Fitting an antibody to a LysM domain

How does a protein grip a surface that is both greasy and charged? This site on a bacterial LysM domain-containing protein mixes aromatic rings and prolines, which offer nonpolar surface, with acidic and basic side chains, which are costly to pull out of water without a partner. The binder is an antibody Fv.

The target: MKNPNLIYPDWVLYIPTLDEYTVIPGDYLGLIASYLSIYSNAQRWPEIYEANKDKIKDPDWIYPNQVFVIPHD

The starting design: VH: EVQLVESGAEVKKPGSSVKVSCKASGGTFSRYAYSWVRQAPGQGLEWMGGIALMYGTTNYAQKFQGRVTITADRSTSTVYMELSGLRSEDTAVYYCARSKSGYYVIYFDLWGRGTLVTVSS VL: QSVLTQPPSASGTPGQRVTISCSGSSSNIARYDVYWYQQLPGTAPKLLIYRDDERPSGVPDRFSGSKSGTSASLAISGLRSEDEADYYCATLESGTYDLVFGGGTKLTVL

This is the structural model for those sequences.
């Protein structure tokens, strides 16, 4: 088993960057883009929208349990 | 009927500031994003910035960063734009525009009639 | 100068088809939705096309939008004298996420 709680000698918290994100209640694209594991930048919500246009017909309307691809440059 | 009505035309001196208002009527004010777009005489359209009321965010065009402030008053359904350090090249018609999307600030399905701000000595 | 390049003018005769181009780059048109605005003389702009090729209610189907690579195009078929206007493309610029407009195209109906 890989150690998910690995604490290095300098004790830096590890927050992995996600390639996919599952929508939870209260999410909207700007909030998701703001998460540290996503982009830490709410302005980048268009990147999520563009990568998931097959699932997102209107960027104002996303739903819990949708799974989004999170593109990284 | 949904309308956007900007405040009246203004004449300003160089170096001063102007604050233009845009009152939204007929609709749910807080569900939309609003932008300011200007057009100098005989020139094209230029986006200045916008405010996404549903999400509480404000974005400014890089060109205007530090000179423009966009605010809103939900109790009066009014959006404001203040531009400081006015120069003659700021003479333009200033439009407010509503985005149909709550935070997608380029989808302007409703525009005000615009207000002329003239900067002259 | 706009980062989105449009021809400064275009013309056609009634009943003809005219195409207005909008040239950008991989940092804008190729990456984000393109919008088109019509500005009749002396009036505020009006949304004509959104999301590359969709029309709002009330816009006739003789207006159509398309996008290929780093370029977008507005086509007007069955040209009418009331189509004489300025036309602007718009999209986002990556990095800043500013809205950018093309320089505009003045359409004359001869």

Binder residues carry H: for the heavy chain or L: for the light, and target residues have no prefix. Numbering runs sequentially along each chain and follows no antibody scheme. Every structure and every effect on binding here is a computed prediction, not a measurement. Each trial is compared with the parent, the best design up to that point, beginning with the starting design.

True or false: L:Tyr32Lys costs the binder some of its predicted binding. True, and the loss is large. In the parent, this CDR-L1 tyrosine lies against Pro46 and Glu47 on a target helix and hydrogen-bonds to Glu47. A lysine might seem a natural partner for glutamate, but the variant has no reliably modelled binding position. The ring's broad face probably supplies something that a flexible, charged chain cannot.

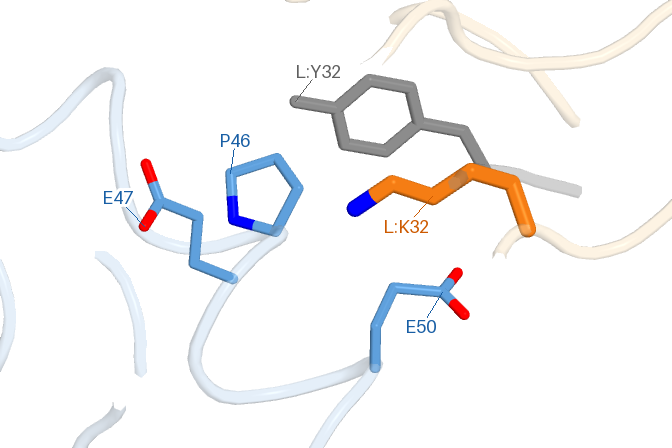
L:Tyr32Lys beside Pro46, Glu47 and Glu50, with the old side chain in gray, the new one in orange and target residues in blue. Each close-up shows one of several predicted models, with close polar atoms joined by dashes; some don't hold up in repeat predictions, and the text doesn't count them.

Does H:Tyr55Arg improve binding to the target? No, it is predicted to be a major regression. The CDR-H2 tyrosine rests on Tyr28, in a target loop. Arginine can stack on aromatic rings, yet here the complex becomes too uncertain to read, perhaps because a charge is unwelcome at this nonpolar contact.

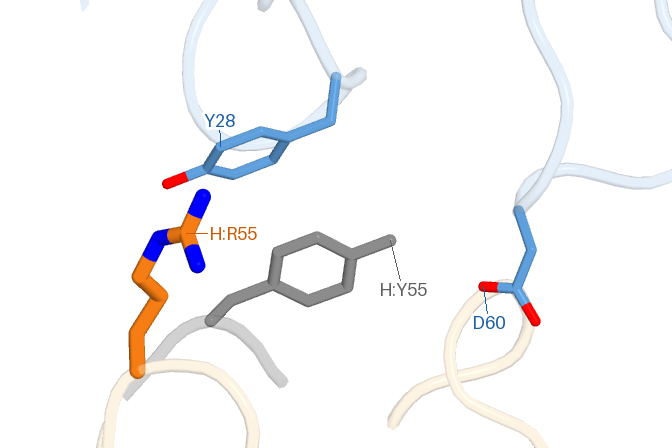
H:Tyr55Arg laid onto the parent's pose, with Tyr28 and Asp60.

If we make H:Tyr104Arg, would you expect a stronger or a weaker binder? Weaker, by the prediction. This CDR-H3 tyrosine packs against Trp45, whereas the arginine only grazes Trp45 and Gln43. Lost packing between the rings is the likely cost.

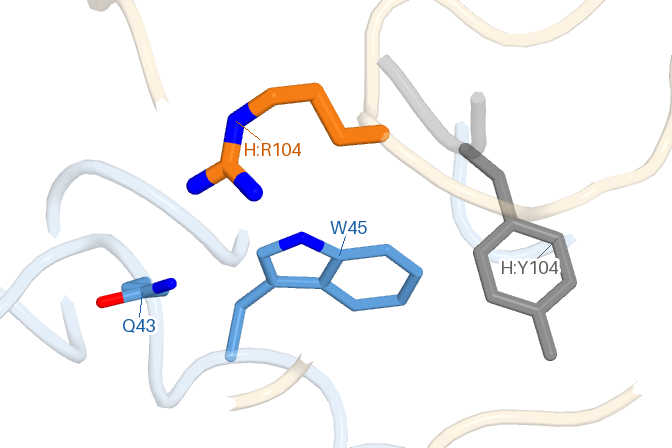
H:Tyr104Arg with Gln43 and Trp45.

Does H:Tyr104Asp + L:Tyr97Glu weaken or strengthen the association? It greatly weakens the modelled association, leaving no dependable pose. Besides the ring on Trp45, this removes a CDR-L3 tyrosine that spreads over Gln43, Arg44, Pro46 and Glu47 and hydrogen-bonds to Glu47. Acids are poor substitutes for aromatic surface, and Glu47 could repel the new glutamate, but we cannot divide the blame between the substitutions.

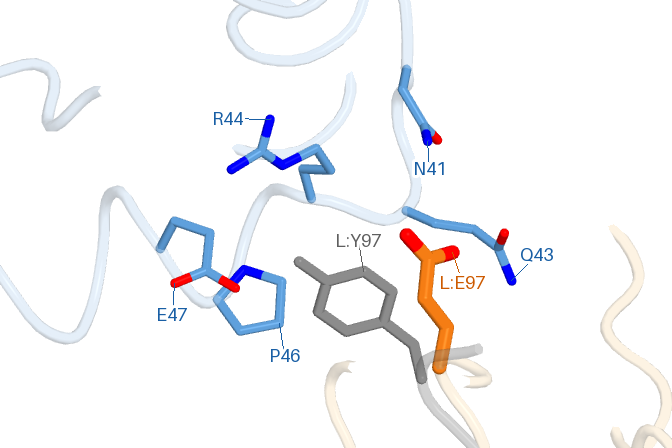
L:Tyr97Glu laid onto the parent's pose, with Asn41, Gln43, Arg44, Pro46 and Glu47.

How does L:Leu92Lys change the interaction? It is expected to weaken it severely. The CDR-L3 leucine meets Pro46, hydrocarbon against hydrocarbon, and with lysine the antibody cannot be placed with any certainty. Proline offers nothing to compensate a charge, which may explain why a modest contact is so sensitive.

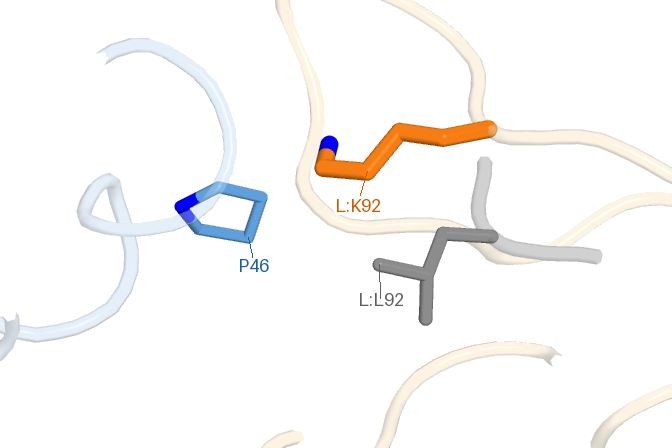
L:Leu92Lys with Pro46.

True or false: H:Tyr103Leu + L:Asp33Lys strengthens binding. False; predicted binding falls steeply, and no trustworthy pose remains. In the parent, H:Tyr103 of CDR-H3 leans on Trp45, while L:Asp33 of CDR-L1 forms a salt bridge with Lys53 and sits near the like-charged Glu50. Reversing that charge could suit Glu50, but it would set lysine against lysine. Either this or the missing ring could be responsible.

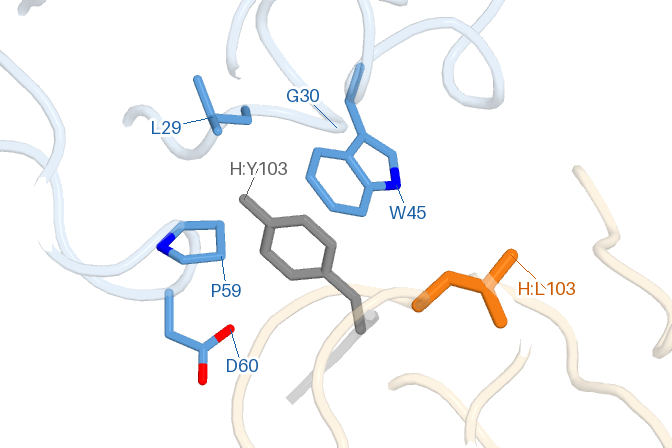
H:Tyr103Leu with Leu29, Gly30, Trp45, Pro59 and Asp60.

True or false: L:Arg31Thr gives up some binding. True, a great deal of it in the computation. This CDR-L1 arginine lies close to the target's Arg44, but it also forms salt bridges with Glu47 and Asp73. Threonine is short and neutral, and the variant finds no convincing placement. The attraction to the acids apparently outweighs the repulsion from Arg44.

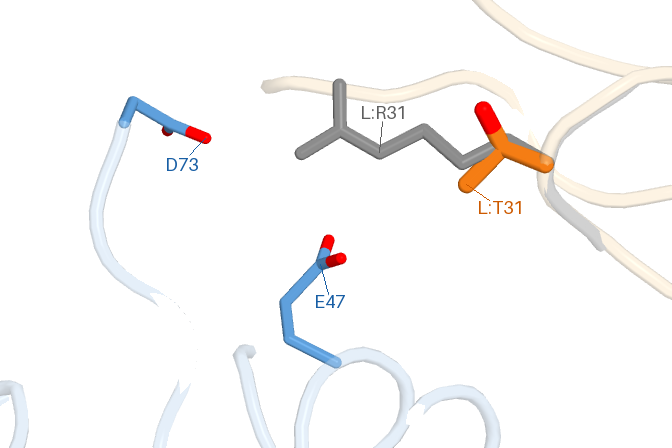
L:Arg31Thr laid onto the parent's pose, with Glu47 and Asp73.

Is L:Tyr32Lys + L:Asp33Ile an improvement? No, it is a large predicted step backward, with the binding geometry unresolved. The pair removes the ring at Pro46 and Glu47 along with the acid that pairs with Lys53. Since L:Tyr32Lys is already very damaging alone, we learn only that the isoleucine does not rescue it.

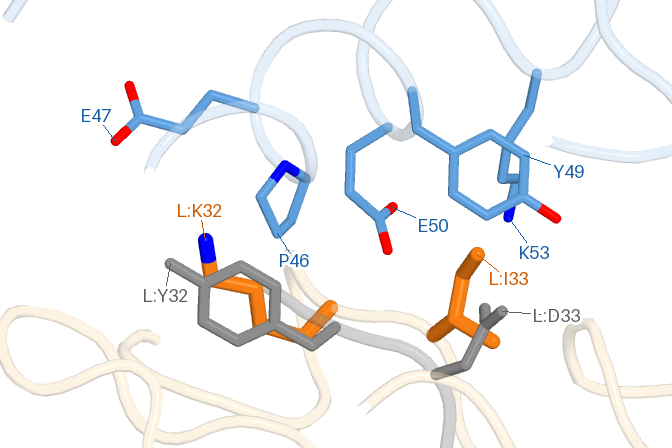
L:Tyr32Lys + L:Asp33Ile with Pro46, Glu47, Tyr49, Glu50 and Lys53.

Would you call L:Tyr97Ile a stronger or a weaker binder? Much weaker, as modelled, and without a credible pose. Isoleucine is hydrophobic, but it lacks both the flat ring that spans the stretch from Gln43 to Glu47 and the hydroxyl that can bond to Glu47. Greasiness alone seems insufficient here.

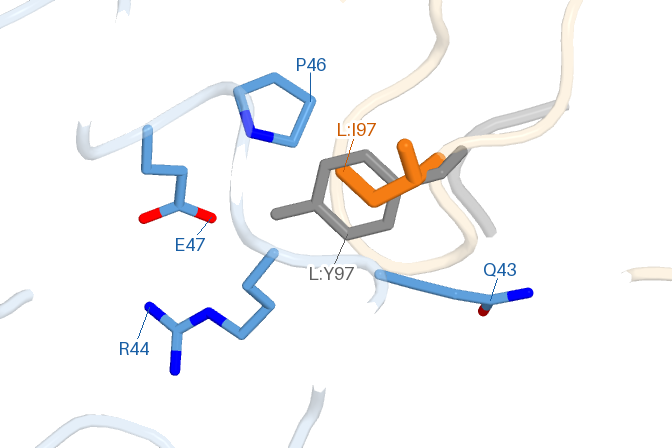
L:Tyr97Ile with Gln43, Arg44, Pro46 and Glu47.

Does L:Arg51Tyr weaken or strengthen the association? It strengthens the predicted association, and this variant becomes the parent. The CDR-L2 arginine hydrogen-bonds to Tyr49, while the tyrosine only brushes Tyr49, Asp58 and Pro59, so the local contacts hardly explain the gain. Look instead at CDR-H3. There H:Tyr103 shifts its packing from Trp45 to Tyr28, and H:Tyr104 gains hydrogen bonds to the backbone of Leu29 and Gly30. The substitution may work indirectly, by letting that loop settle more snugly.

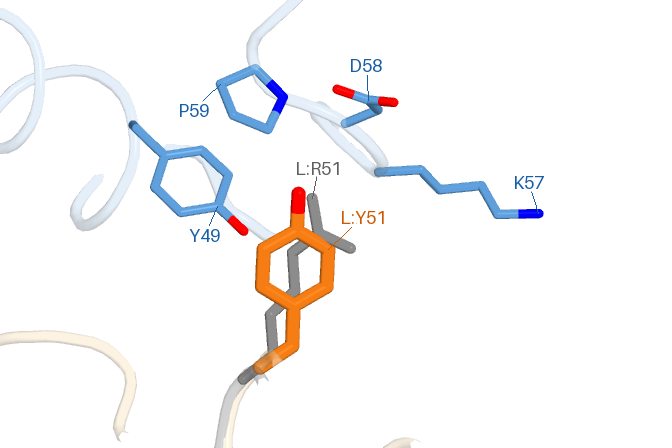
L:Arg51Tyr with Tyr49, Lys57, Asp58 and Pro59.

What does H:Tyr55Val + H:Gly102Arg do to the interaction? It is predicted to strengthen it, and both substitutions join L:Arg51Tyr in the new parent. Valine keeps the contact with Tyr28, so a small nonpolar side chain can serve where arginine fared badly. In CDR-H3, the glycine has only a glancing contact with Asp60 by this stage. Its replacement forms a salt bridge with Asp60, makes hydrogen bonds involving the backbone of each residue, and lies against Trp61. An acid beside an aromatic ring suits arginine's charge and shape, making it the plausible source of the gain, although neither substitution is tested alone.

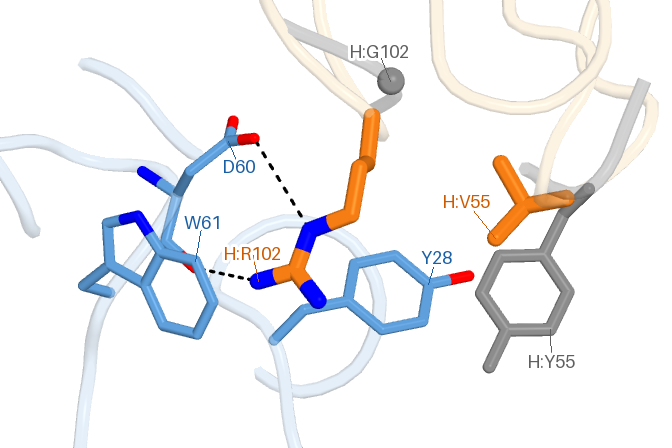
H:Tyr55Val + H:Gly102Arg with Tyr28, Asp60 and Trp61.

True or false: H:Asn59Thr + H:Tyr104Asp tightens binding. False; the computed binding is far weaker. H:Asn59 in CDR-H2 packs against Gln43 and hydrogen-bonds to it, whereas threonine scarcely reaches it. In this parent H:Tyr104 touches Tyr28, Trp45 and Pro59 and bonds to the backbone of Leu29 and Gly30; aspartate retains only the contact with Trp45. That wider loss fits the earlier result with arginine at this position, but the threonine may contribute too.

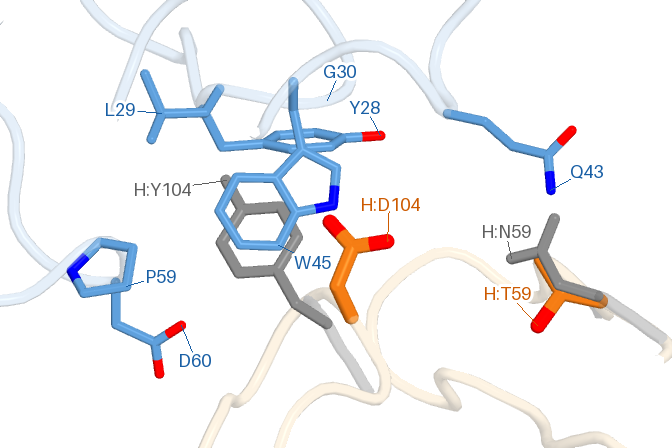
H:Asn59Thr + H:Tyr104Asp with Tyr28, Leu29, Gly30, Gln43, Trp45, Pro59 and Asp60.

True or false: L:Tyr97Lys sacrifices binding. True, with a large predicted loss. Lysine still lies along Gln43 and Arg44, but the packing on Pro46 and Glu47 disappears, as does the hydrogen bond. No salt bridge to Glu47 takes their place. As with isoleucine, the likely shortfall is the tyrosine's combination of breadth and a polar tip.

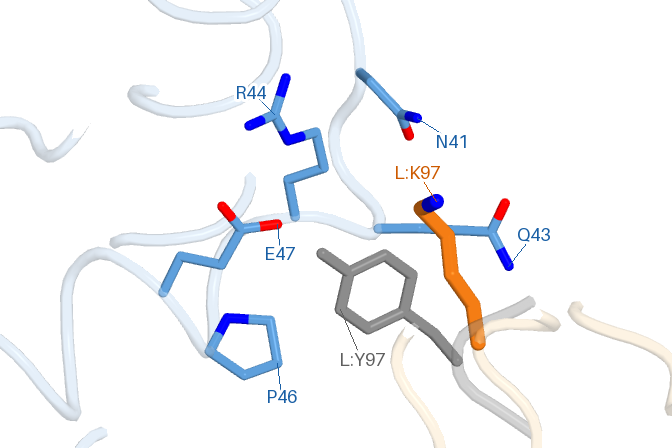
L:Tyr97Lys with Asn41, Gln43, Arg44, Pro46 and Glu47.

Does L:Tyr51Gly + L:Tyr97Leu represent an improvement? No, predicted binding drops sharply and the docking becomes uncertain. Glycine removes a ring that lightly touches Tyr49, Lys57, Asp58 and Pro59, and leucine replaces the tyrosine at Pro46 and Glu47. Given the other results at L:Tyr97, the leucine could well be enough to explain this, so the cost of the glycine remains unknown.

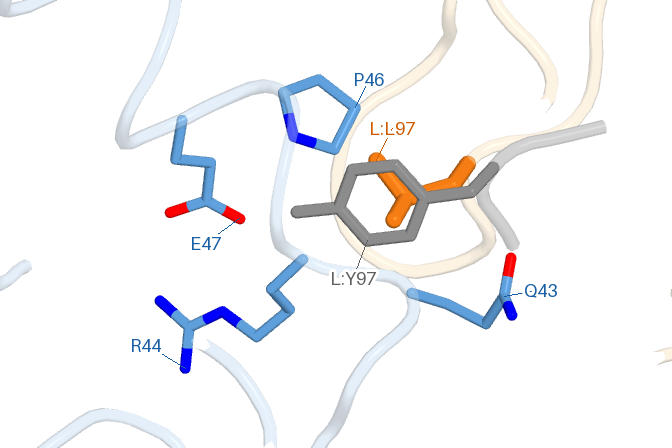
L:Tyr97Leu with Gln43, Arg44, Pro46 and Glu47.

With L:Tyr51Phe, is the binder stronger or weaker? Neither; it is predicted to be comparable, and the parent keeps its tyrosine. Phenylalanine packs against Asp58 and Pro59, which the tyrosine only skims. The hydroxyl therefore seems dispensable, and the earlier gain may reflect adding a ring, removing arginine, or both.

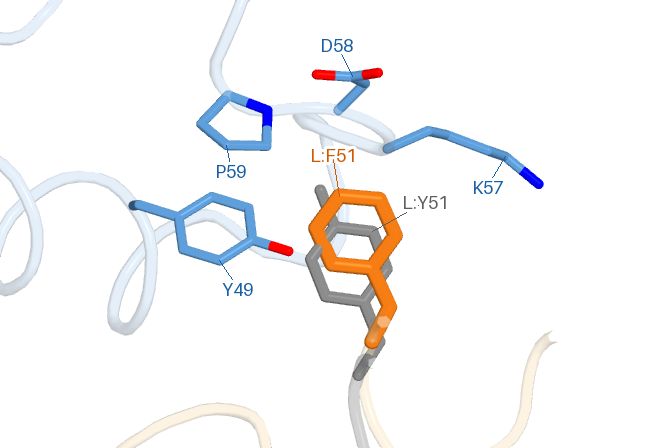
L:Tyr51Phe with Tyr49, Lys57, Asp58 and Pro59.

The best design overall carries L:Arg51Tyr + H:Tyr55Val + H:Gly102Arg. Its interface is modelled with confidence, and its predicted binding is far better than that of the starting design.

The final design: VH: EVQLVESGAEVKKPGSSVKVSCKASGGTFSRYAYSWVRQAPGQGLEWMGGIALMVGTTNYAQKFQGRVTITADRSTSTVYMELSGLRSEDTAVYYCARSKSRYYVIYFDLWGRGTLVTVSS VL: QSVLTQPPSASGTPGQRVTISCSGSSSNIARYDVYWYQQLPGTAPKLLIYYDDERPSGVPDRFSGSKSGTSASLAISGLRSEDEADYYCATLESGTYDLVFGGGTKLTVL

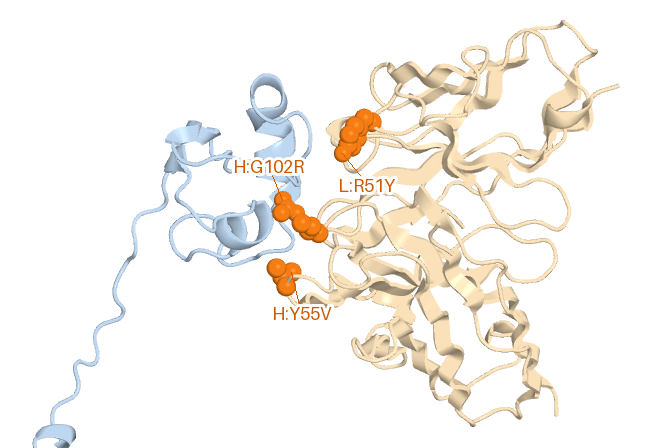
The whole final complex, with the target in pale blue, the binder in pale orange and the side chains that differ from the start as orange spheres.

So what does this target want? Around Pro46 and Glu47, the predictions favor tyrosines that both pack and hydrogen-bond, L:Tyr32 and L:Tyr97, supported by the nonpolar L:Leu92 and by L:Arg31 bridging to Glu47 and Asp73. They also favor H:Tyr104, lying among Tyr28, Trp45 and Pro59 and bonding to the backbone of Leu29 and Gly30. Either tyrosine or phenylalanine serves at L:51. Arginine at H:102, facing Asp60 and Trp61, is favored together with valine at H:55 on Tyr28. H:Tyr103, H:Asn59 and L:Asp33 are sensible to keep, though each is changed only alongside another substitution.

The predictions argue against trading these packing residues for charged ones, even with an opposite charge nearby, and against aliphatic stand-ins for L:Tyr97. Charge appears to earn its place where it actually forms a salt bridge and leaves the nonpolar contacts intact.